The target was a DUF3718 domain-containing protein from Gammaproteobacteria, of which the sequence used may represent a single domain. Its binding site was a largely helical surface bordered by loop residues, and the binder was a 63-residue minibinder.

Target sequence: MKYLLTAALMAASVSAQAAETIDCGEVALKTVYVQADREDGSFHANKMLLLMGAGKNAACSDITFAYLENNDDAYDSTLSMAISAYMAGKKLRVVVEDAPAQADAKRIAWVNFGIRD

Starting binder sequence: QRFYFAGSLPQRVKLYSGVIESLYALGVLSDDEKDDLLRRLREHPEEADEISDEFQDIVEENQ

Backbone model:
């Protein structure tokens, strides 16, 4: 009698899951949250959250917030850009990671300003 | 809209530098305004809050 232990190695499919992003478009920011180290254990602790408003693409219609952890190397730059857009009444393009939302939020992949001529 | 940040002086200098660059990229600040504010912030970080008031005044004037 012989058994094959390779059942776990029968990769039924080799699906390359590209790291995908969702382009929420150039959005008006309704507000910018900077969350402290909250003792209530909230998922939102230690993050910025961007509340996305007008201009959100259909792909983001069910995504309320875009967030970034305050220990991310891009945190300060992203926050500066978000604050500036909010303060000046300008739109910010927000691109998020294609991962399950956590507490109505998706993680920021990048932000950018619109292209000027 | 006014913005206030209660971080340490080094944190405020870093934030305000990024805001000046972003306001320039947004077309709110001219080349000369951006260069002047960044130079002053670099050379005189103790004036960071005064510099912040100045670029926020410019934003309000463009509203």
């Amino acid at each position: 009698m012989k058994y094959l232990l390779t059942a776990a190695l029968m990769a039924a499919s080799v699906s390359a899951q590209a790291a995908e992003t969702i382009d929420c478009g150039e959005v008006a920011l309704k507000t910018v949250y900077v969350q402290a180290d909250r003792e209530d254990g909230s998922f939102h602790a230690n993050k910025m959250l961007l509340l996305m408003g007008a201009g959100k693409n259909a792909a983001c219609s069910d995504i309320t917030f875009a967030y970034l952890e305050n220990n991310d190397d891009a945190y300060d730059s992203t926050l500066s850009m978000a604050i500036s857009a909010y303060m000046a009444g300008k739109k910010l393009r927000v691109v998020v990671e294609d991962a399950p939302a956590q507490a109505d939020a998706k993680r920021i992949a990048w932000v950018n300003f619109g292209i000027r001529d | 809209q006014r913005f206030y940040f209660a971080g340490s002086l080094p944190q405020r200098v870093k934030l305000y530098s990024g805001v000046i660059e972003s306001l320039y990229a947004l077309g709110v600040l001219s080349d000369d305004e951006k260069d002047d504010l960044l130079r002053r912030l670099r050379e005189h970080p103790e004036e960071a809050d005064e510099i912040s008031d100045e670029f926020q005044d410019i934003v309000e004037e463009n509203q």

All structures and binding effects described here were computed, and none is an experimental observation.

Helix 1 of the starting binder lay along the site, with K14 forming a salt bridge to target D76. Binder L15, V19 and L23 covered target S80, I83, S84 and M87, while binder S22, A25 and L26 gathered around target F113. From the binder's N-terminal loop, Q1 and F3 reached target Y86 and I83, and from helix 3, Q56 and V59 met target M87. Each candidate was built from and compared with the best design so far, termed the template.

## Candidate 1: F3N/L26F

In summary, F3N/L26F was a predicted setback. In the template, F3 rested on target I83, and L26 lay against target S84, K90 and F113. The candidate could not be placed reliably, so its contacts were unknown. Either a polar amide beside I83 or a bulky ring at position 26 may have been responsible.

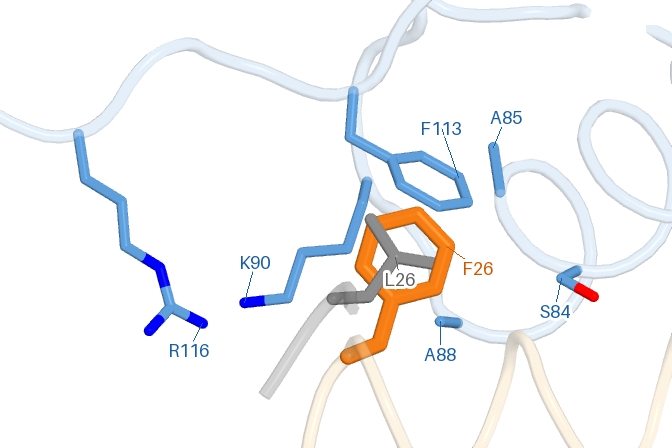
L26F with target S84, A88, K90 and F113, showing the old side chain in gray, the new one in orange and target residues in blue. Throughout, dashed lines are the polar contacts of just the one model drawn; the text follows the consensus of the predictions, so the two can differ.

## Candidate 2: F3M/G18T

The takeaway for F3M/G18T was that predicted binding deteriorated. Methionine kept position 3 nonpolar but removed the ring that had met target I83, while threonine added a branched side chain where G18 had only grazed target S80. No dependable binding geometry emerged to show which change mattered.

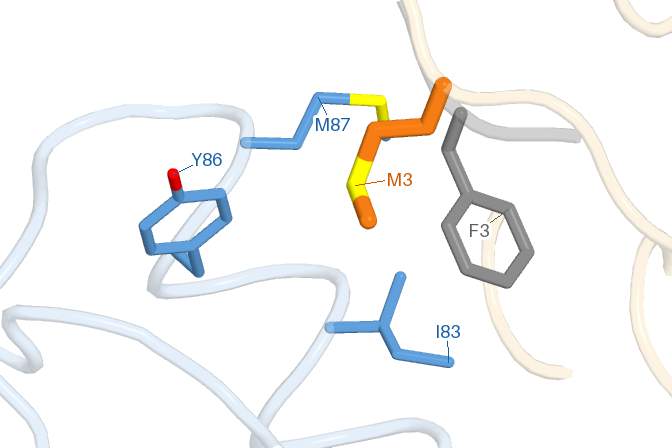
F3M beside target I83, Y86 and M87.

## Candidate 3: L15I

When L15I was introduced, binding to the target was predicted to improve. Leucine had contacted target I83, whereas isoleucine lay against target D76 and L79 and made a backbone hydrogen bond to target S80. Since the two residues are isomers, the benefit probably came from shape, with a branch nearer the backbone seating this part of helix 1 differently. The candidate became the template.

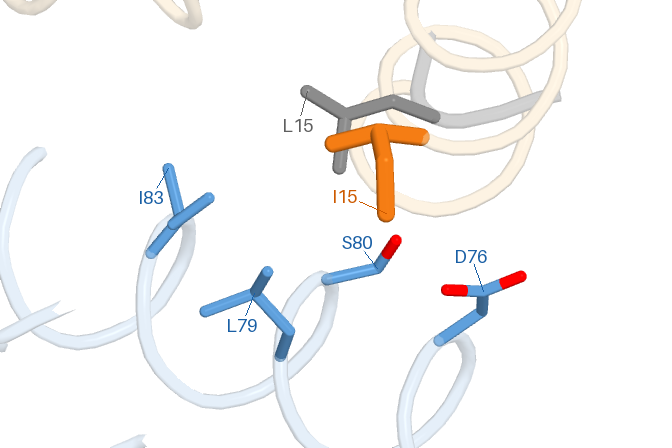
L15I among target D76, L79, S80 and I83.

## Candidate 4: G18M/L26F

G18M/L26F amounted to a large setback in predicted binding. Both substitutions added bulk to helix 1, one near target S80 and the other where L26 had fitted against target S84, K90 and F113. Crowding was a plausible cause, although the modelled complex was too uncertain to confirm it.

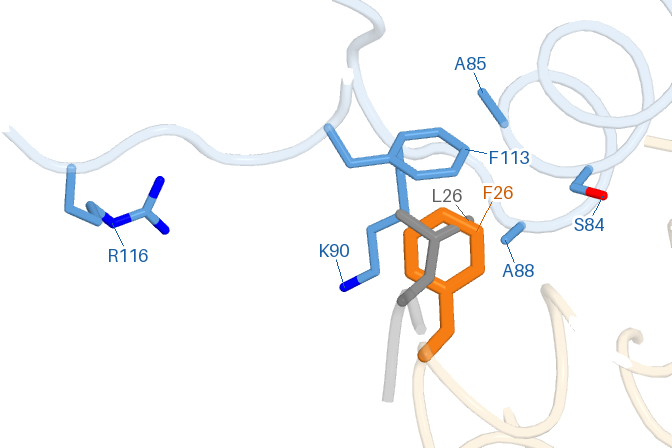
L26F near target S84, A85, A88, K90, F113 and R116.

## Candidate 5: I15L/V19F

For I15L/V19F, the finding was that modelled binding deteriorated sharply. The first substitution reversed the earlier gain. The second put a large ring in place of a valine that had contacted target S80 and I83 and formed a backbone hydrogen bond to target S84. The ring may have held the helices apart, but no reliable arrangement was obtained.

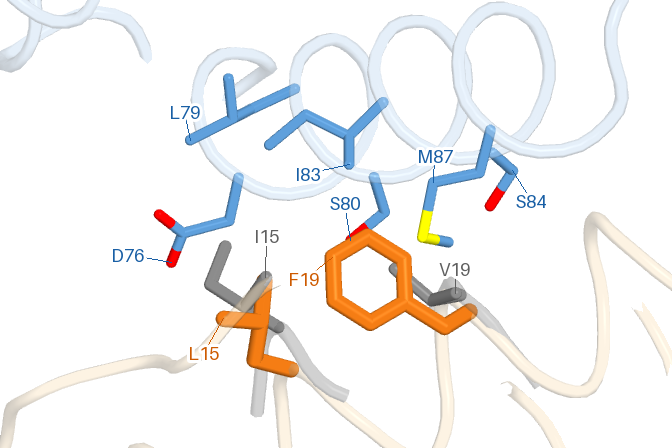
I15L and V19F along target D76, L79, S80, I83, S84 and M87.

## Candidate 6: L23M

With L23M in the binder, binding was expected to weaken. L23 had sat against target S84 and M87, and the methionine variant had no well-defined placement. Methionine is similarly hydrophobic but unbranched and more flexible, which suggested that nonpolar character alone was insufficient here.

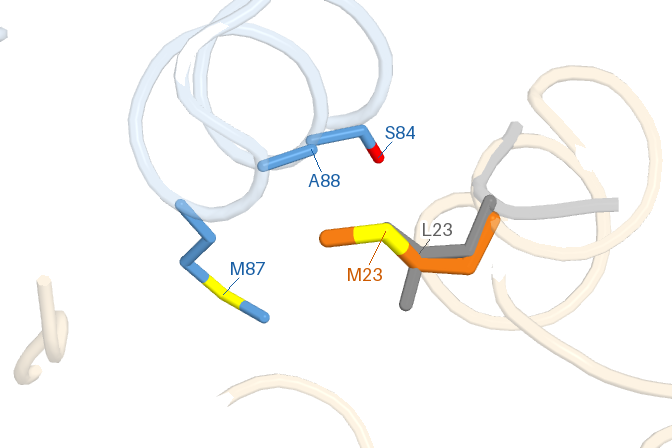
L23M next to target S84, M87 and A88.

## Candidate 7: L26I/Q63I

Overall, L26I/Q63I was a computed setback. I26 retained the contact with target F113 but lost those with S84 and K90. At the binder's C-terminus, I63 exchanged a hydrogen bond to the backbone of target M87 for nonpolar contact with target A88. Either loss could have outweighed the new packing.

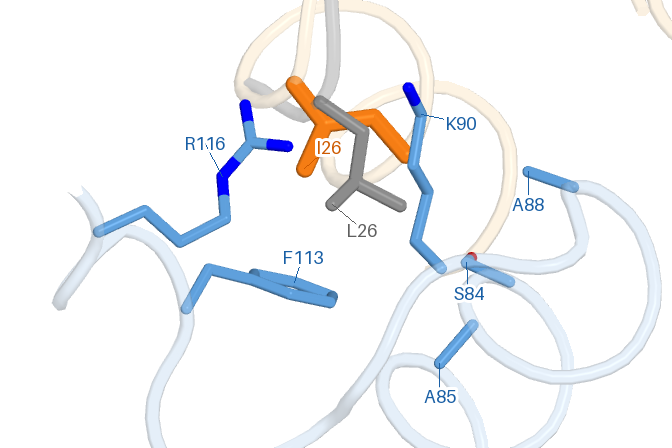
L26I with target S84, A88, K90 and F113.

## Candidate 8: F5A/L23Q

The conclusion for F5A/L23Q was that predicted binding deteriorated greatly. F5 had only brushed the target near L79, whereas L23 had lain directly against target S84 and M87. Burying a polar amide beside that methionine was a likely cost, though the candidate could not be positioned with confidence and loss of the F5 ring may also have mattered.

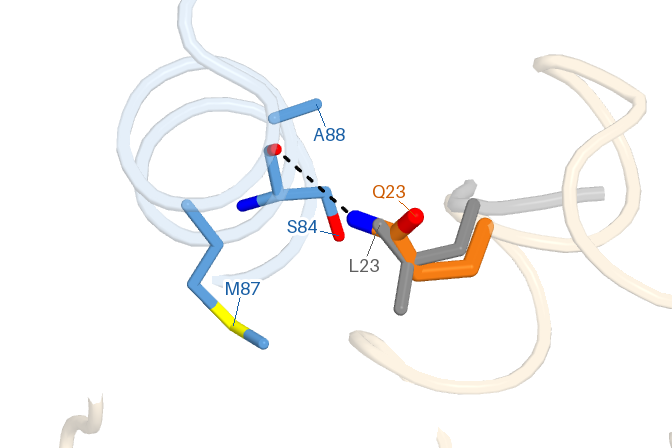
L23Q beside target S84, M87 and A88.

## Candidate 9: F3I/V19I

Once F3I/V19I was introduced, binding was predicted to improve markedly. In the template, F3 touched target I83 and M87, of which I3 kept only M87. I19 preserved valine's contacts with target S80 and I83 and its backbone hydrogen bond to S84. The contacts therefore did not explain the gain. One extra carbon at position 19 may have filled the space better, but neither substitution was tested alone. Both entered the template.

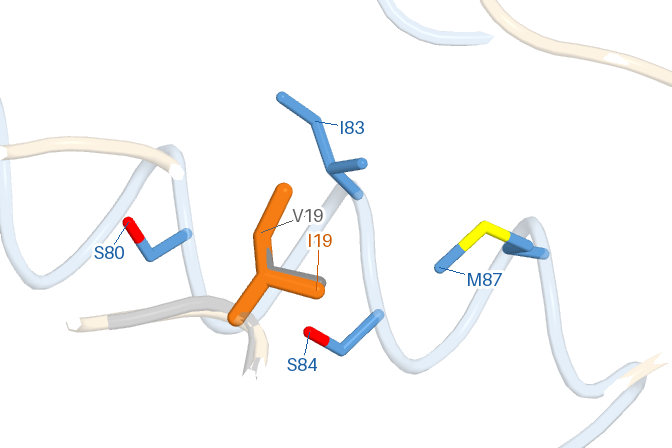
V19I facing target S80, I83, S84 and M87.

## Candidate 10: F55I

In sum, F55I was predicted to be a neutral change. The smaller side chain on helix 3 largely withdrew from target M87, while binder I3 gained contact with target I83. These shifts may have offset each other, or the ring may have contributed little. The template kept F55.

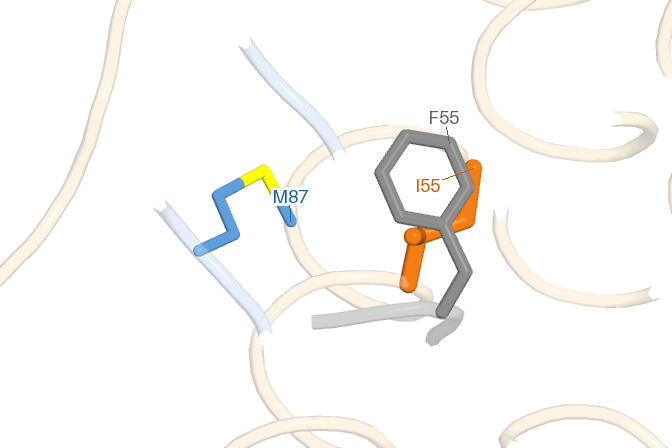
F55I next to target M87.

## Candidate 11: I3F/L23F

The result for I3F/L23F was that computed binding deteriorated severely. The restored F3 reached target I83 as well as M87, and F23 met target S84 and M87 as leucine had. However, binder I19 lost its backbone hydrogen bond to S84, and binder V59 left M87. The added bulk appeared to keep local contacts at the expense of the surrounding fit.

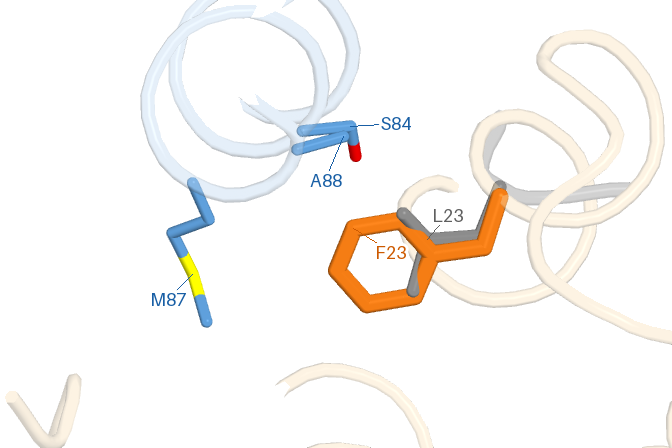
L23F with target S84, M87 and A88.

## Candidate 12: V59I

Introducing V59I was predicted to weaken binding. Both residues rested against target M87, so the contacts offered no explanation. Possibly valine already filled the room available to helix 3 at this point.

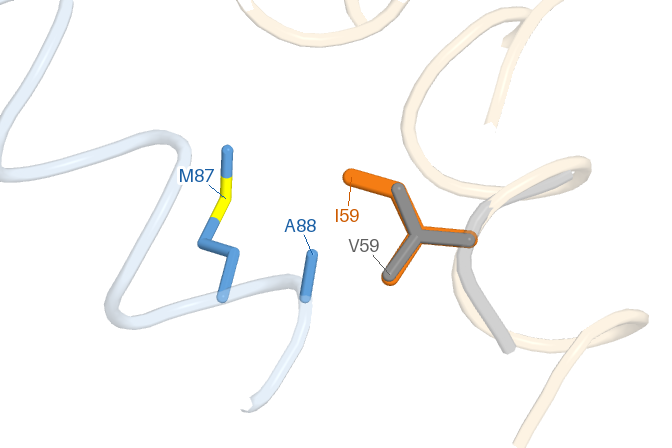
V59I near target M87 and A88.

## Candidate 13: K14R/E47L

Taken together, K14R/E47L was a predicted improvement. Arginine kept the salt bridge to target D76, though not lysine's packing against it, and binder I3 and F5 gained contacts with target I83 and L79, respectively. Loop position 47 had no persistent target contact before or after. A guanidinium group can pair with both oxygens of a carboxylate, which may have helped, but an indirect effect of E47L could not be excluded. Both substitutions were carried forward.

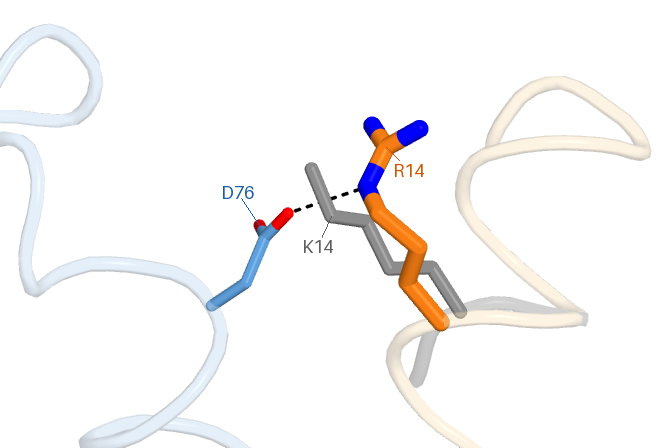
K14R opposite target D76.

## Candidate 14: I15V/L26F

The takeaway for I15V/L26F was a steep deterioration in modelled binding. The shorter V15 kept its contacts with target D76 and S80 but no longer reached L79. F26 added target A85 and A88 to leucine's former partners, yet binder L23 lost target S84 and M87, and binder F5 lost L79. Wider contact at one end of helix 1 seemingly could not compensate for poorer seating elsewhere.

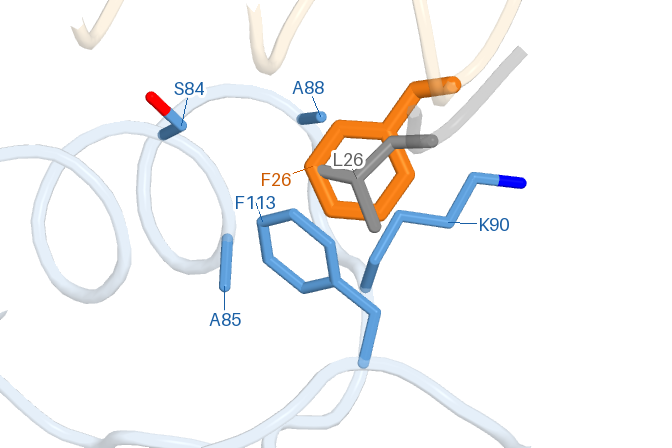
L26F among target S84, A85, A88, K90 and F113.

## Candidate 15: G18V/A25E

When G18V/A25E was introduced, binding was expected to weaken substantially. G18 had skimmed target S80, while A25 had touched target F113 and made a backbone hydrogen bond to target R116. No trustworthy complex was obtained. Valine may have crowded S80, and a charged glutamate may have suited the aromatic surface poorly despite the nearby arginine.

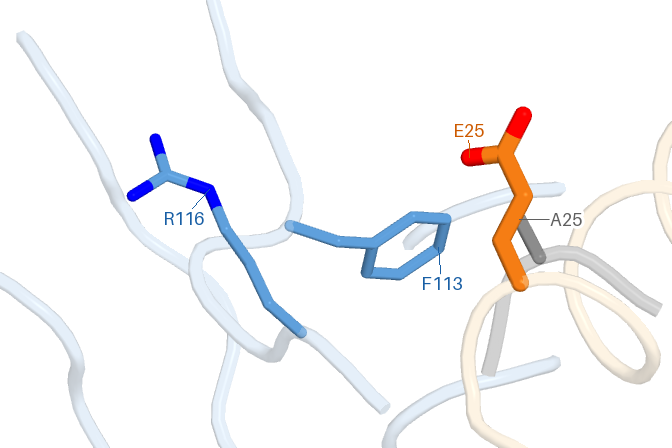
A25E beside target F113 and R116.

## Candidate 16: S22Y/A25E

On balance, S22Y/A25E was a predicted setback. Tyrosine kept serine's contact with target F113 and extended to target S80 and M81. E25, in contrast, scarcely reached F113 and lacked alanine's backbone hydrogen bond to target R116. This was consistent with a preference for a small residue at position 25, although A25E was never tested alone.

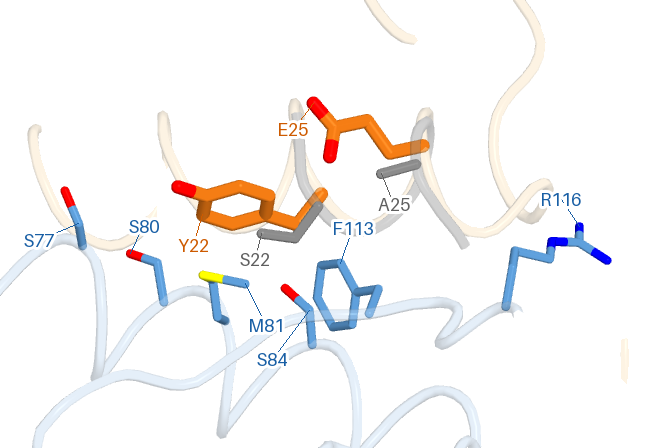
S22Y and A25E with target S80, M81, F113 and R116.

## Candidate 17: L23I/V28A

For L23I/V28A, the finding was that predicted binding deteriorated sharply. I23 still met target S84 and M87, A28 gave up a marginal contact with target A88, and binder V59 gained contact with A88. These modest changes did not account for so large an effect. Altered branching at position 23 or looser packing within the binder may have contributed.

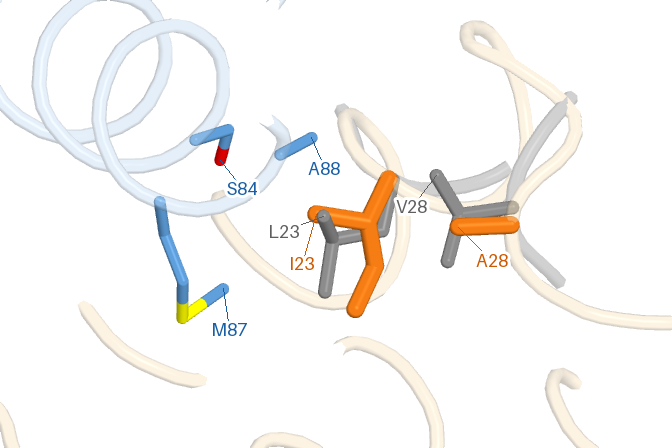
L23I and V28A around target S84, M87 and A88.

## Candidate 18: I15M/V28I

With I15M/V28I in place, binding was computed to weaken greatly. M15 lay against target L79 and S80 but lost the D76 contact and the backbone hydrogen bond to S80, while I28 settled against target A88. Elsewhere, binder Q11 lost its hydrogen bond to D76, I3 left target I83, and F5 moved from L79 to I83. The pattern suggested that I15 had helped to position neighbouring binder residues.

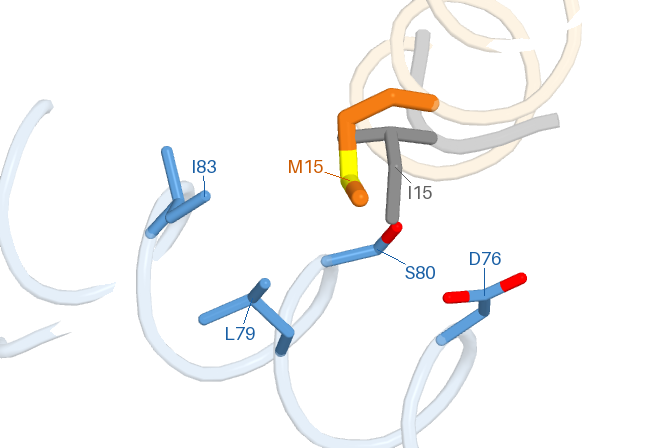
I15M among target D76, L79, S80 and I83.

## Candidate 19: R14S/I19M

In summary, R14S/I19M was a modelled setback. Serine replaced the salt bridge to target D76 with a hydrogen bond. M19 retained target S80 and I83, made a backbone hydrogen bond to S84 and extended to M87, which binder F55 no longer contacted. Loss of the charge pair, competition for space around M87, or both could have been responsible.

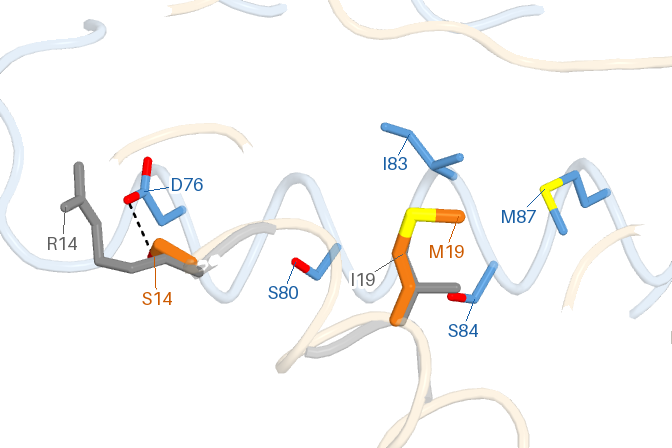
R14S and I19M along target D76, S80, I83, S84 and M87.

## The final design and the preferences of the site

The best design was candidate 13, which carried F3I/K14R/L15I/V19I/E47L relative to the starting binder. It was predicted to bind far better than the start, and its interface was modelled with confidence.

Final binder sequence: QRIYFAGSLPQRVRIYSGIIESLYALGVLSDDEKDDLLRRLREHPELADEISDEFQDIVEENQ

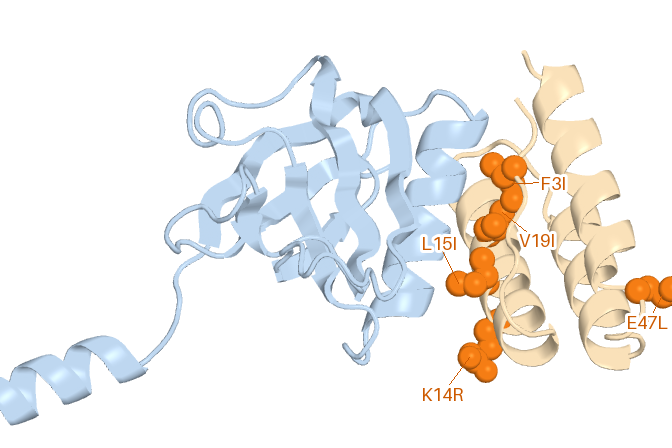
The whole final complex, with the target in pale blue, the binder in pale orange and side chains that differ from the start as orange spheres.

The predictions favored a row of medium-sized, branched aliphatic side chains on binder helix 1. Isoleucine was preferred at position 15, against target D76 and L79, and was retained at 19, against target S80 and I83. Leucine fared best at 23, against target S84 and M87, and at 26, against target S84, K90 and F113. At one end of this row, the positively charged R14 and polar Q11 engaged target D76, and at the other, the small S22 and A25 lay beside target F113. Binder I3 and F5 supplied further nonpolar contact, while F55, Q56 and V59 surrounded target M87, with isoleucine tolerated at 55 but disfavored at 59.

The predictions disfavored designs with aromatic rings at binder positions 19, 23 or 26, methionine at 15, 19 or 23, glutamine or isoleucine at 23, glutamate at 25, serine at 14, or any tested replacement of G18. Because most of these substitutions were made in pairs, their individual costs remained inferences. In general, the modelled site rewarded closely matched side-chain shape more than added bulk.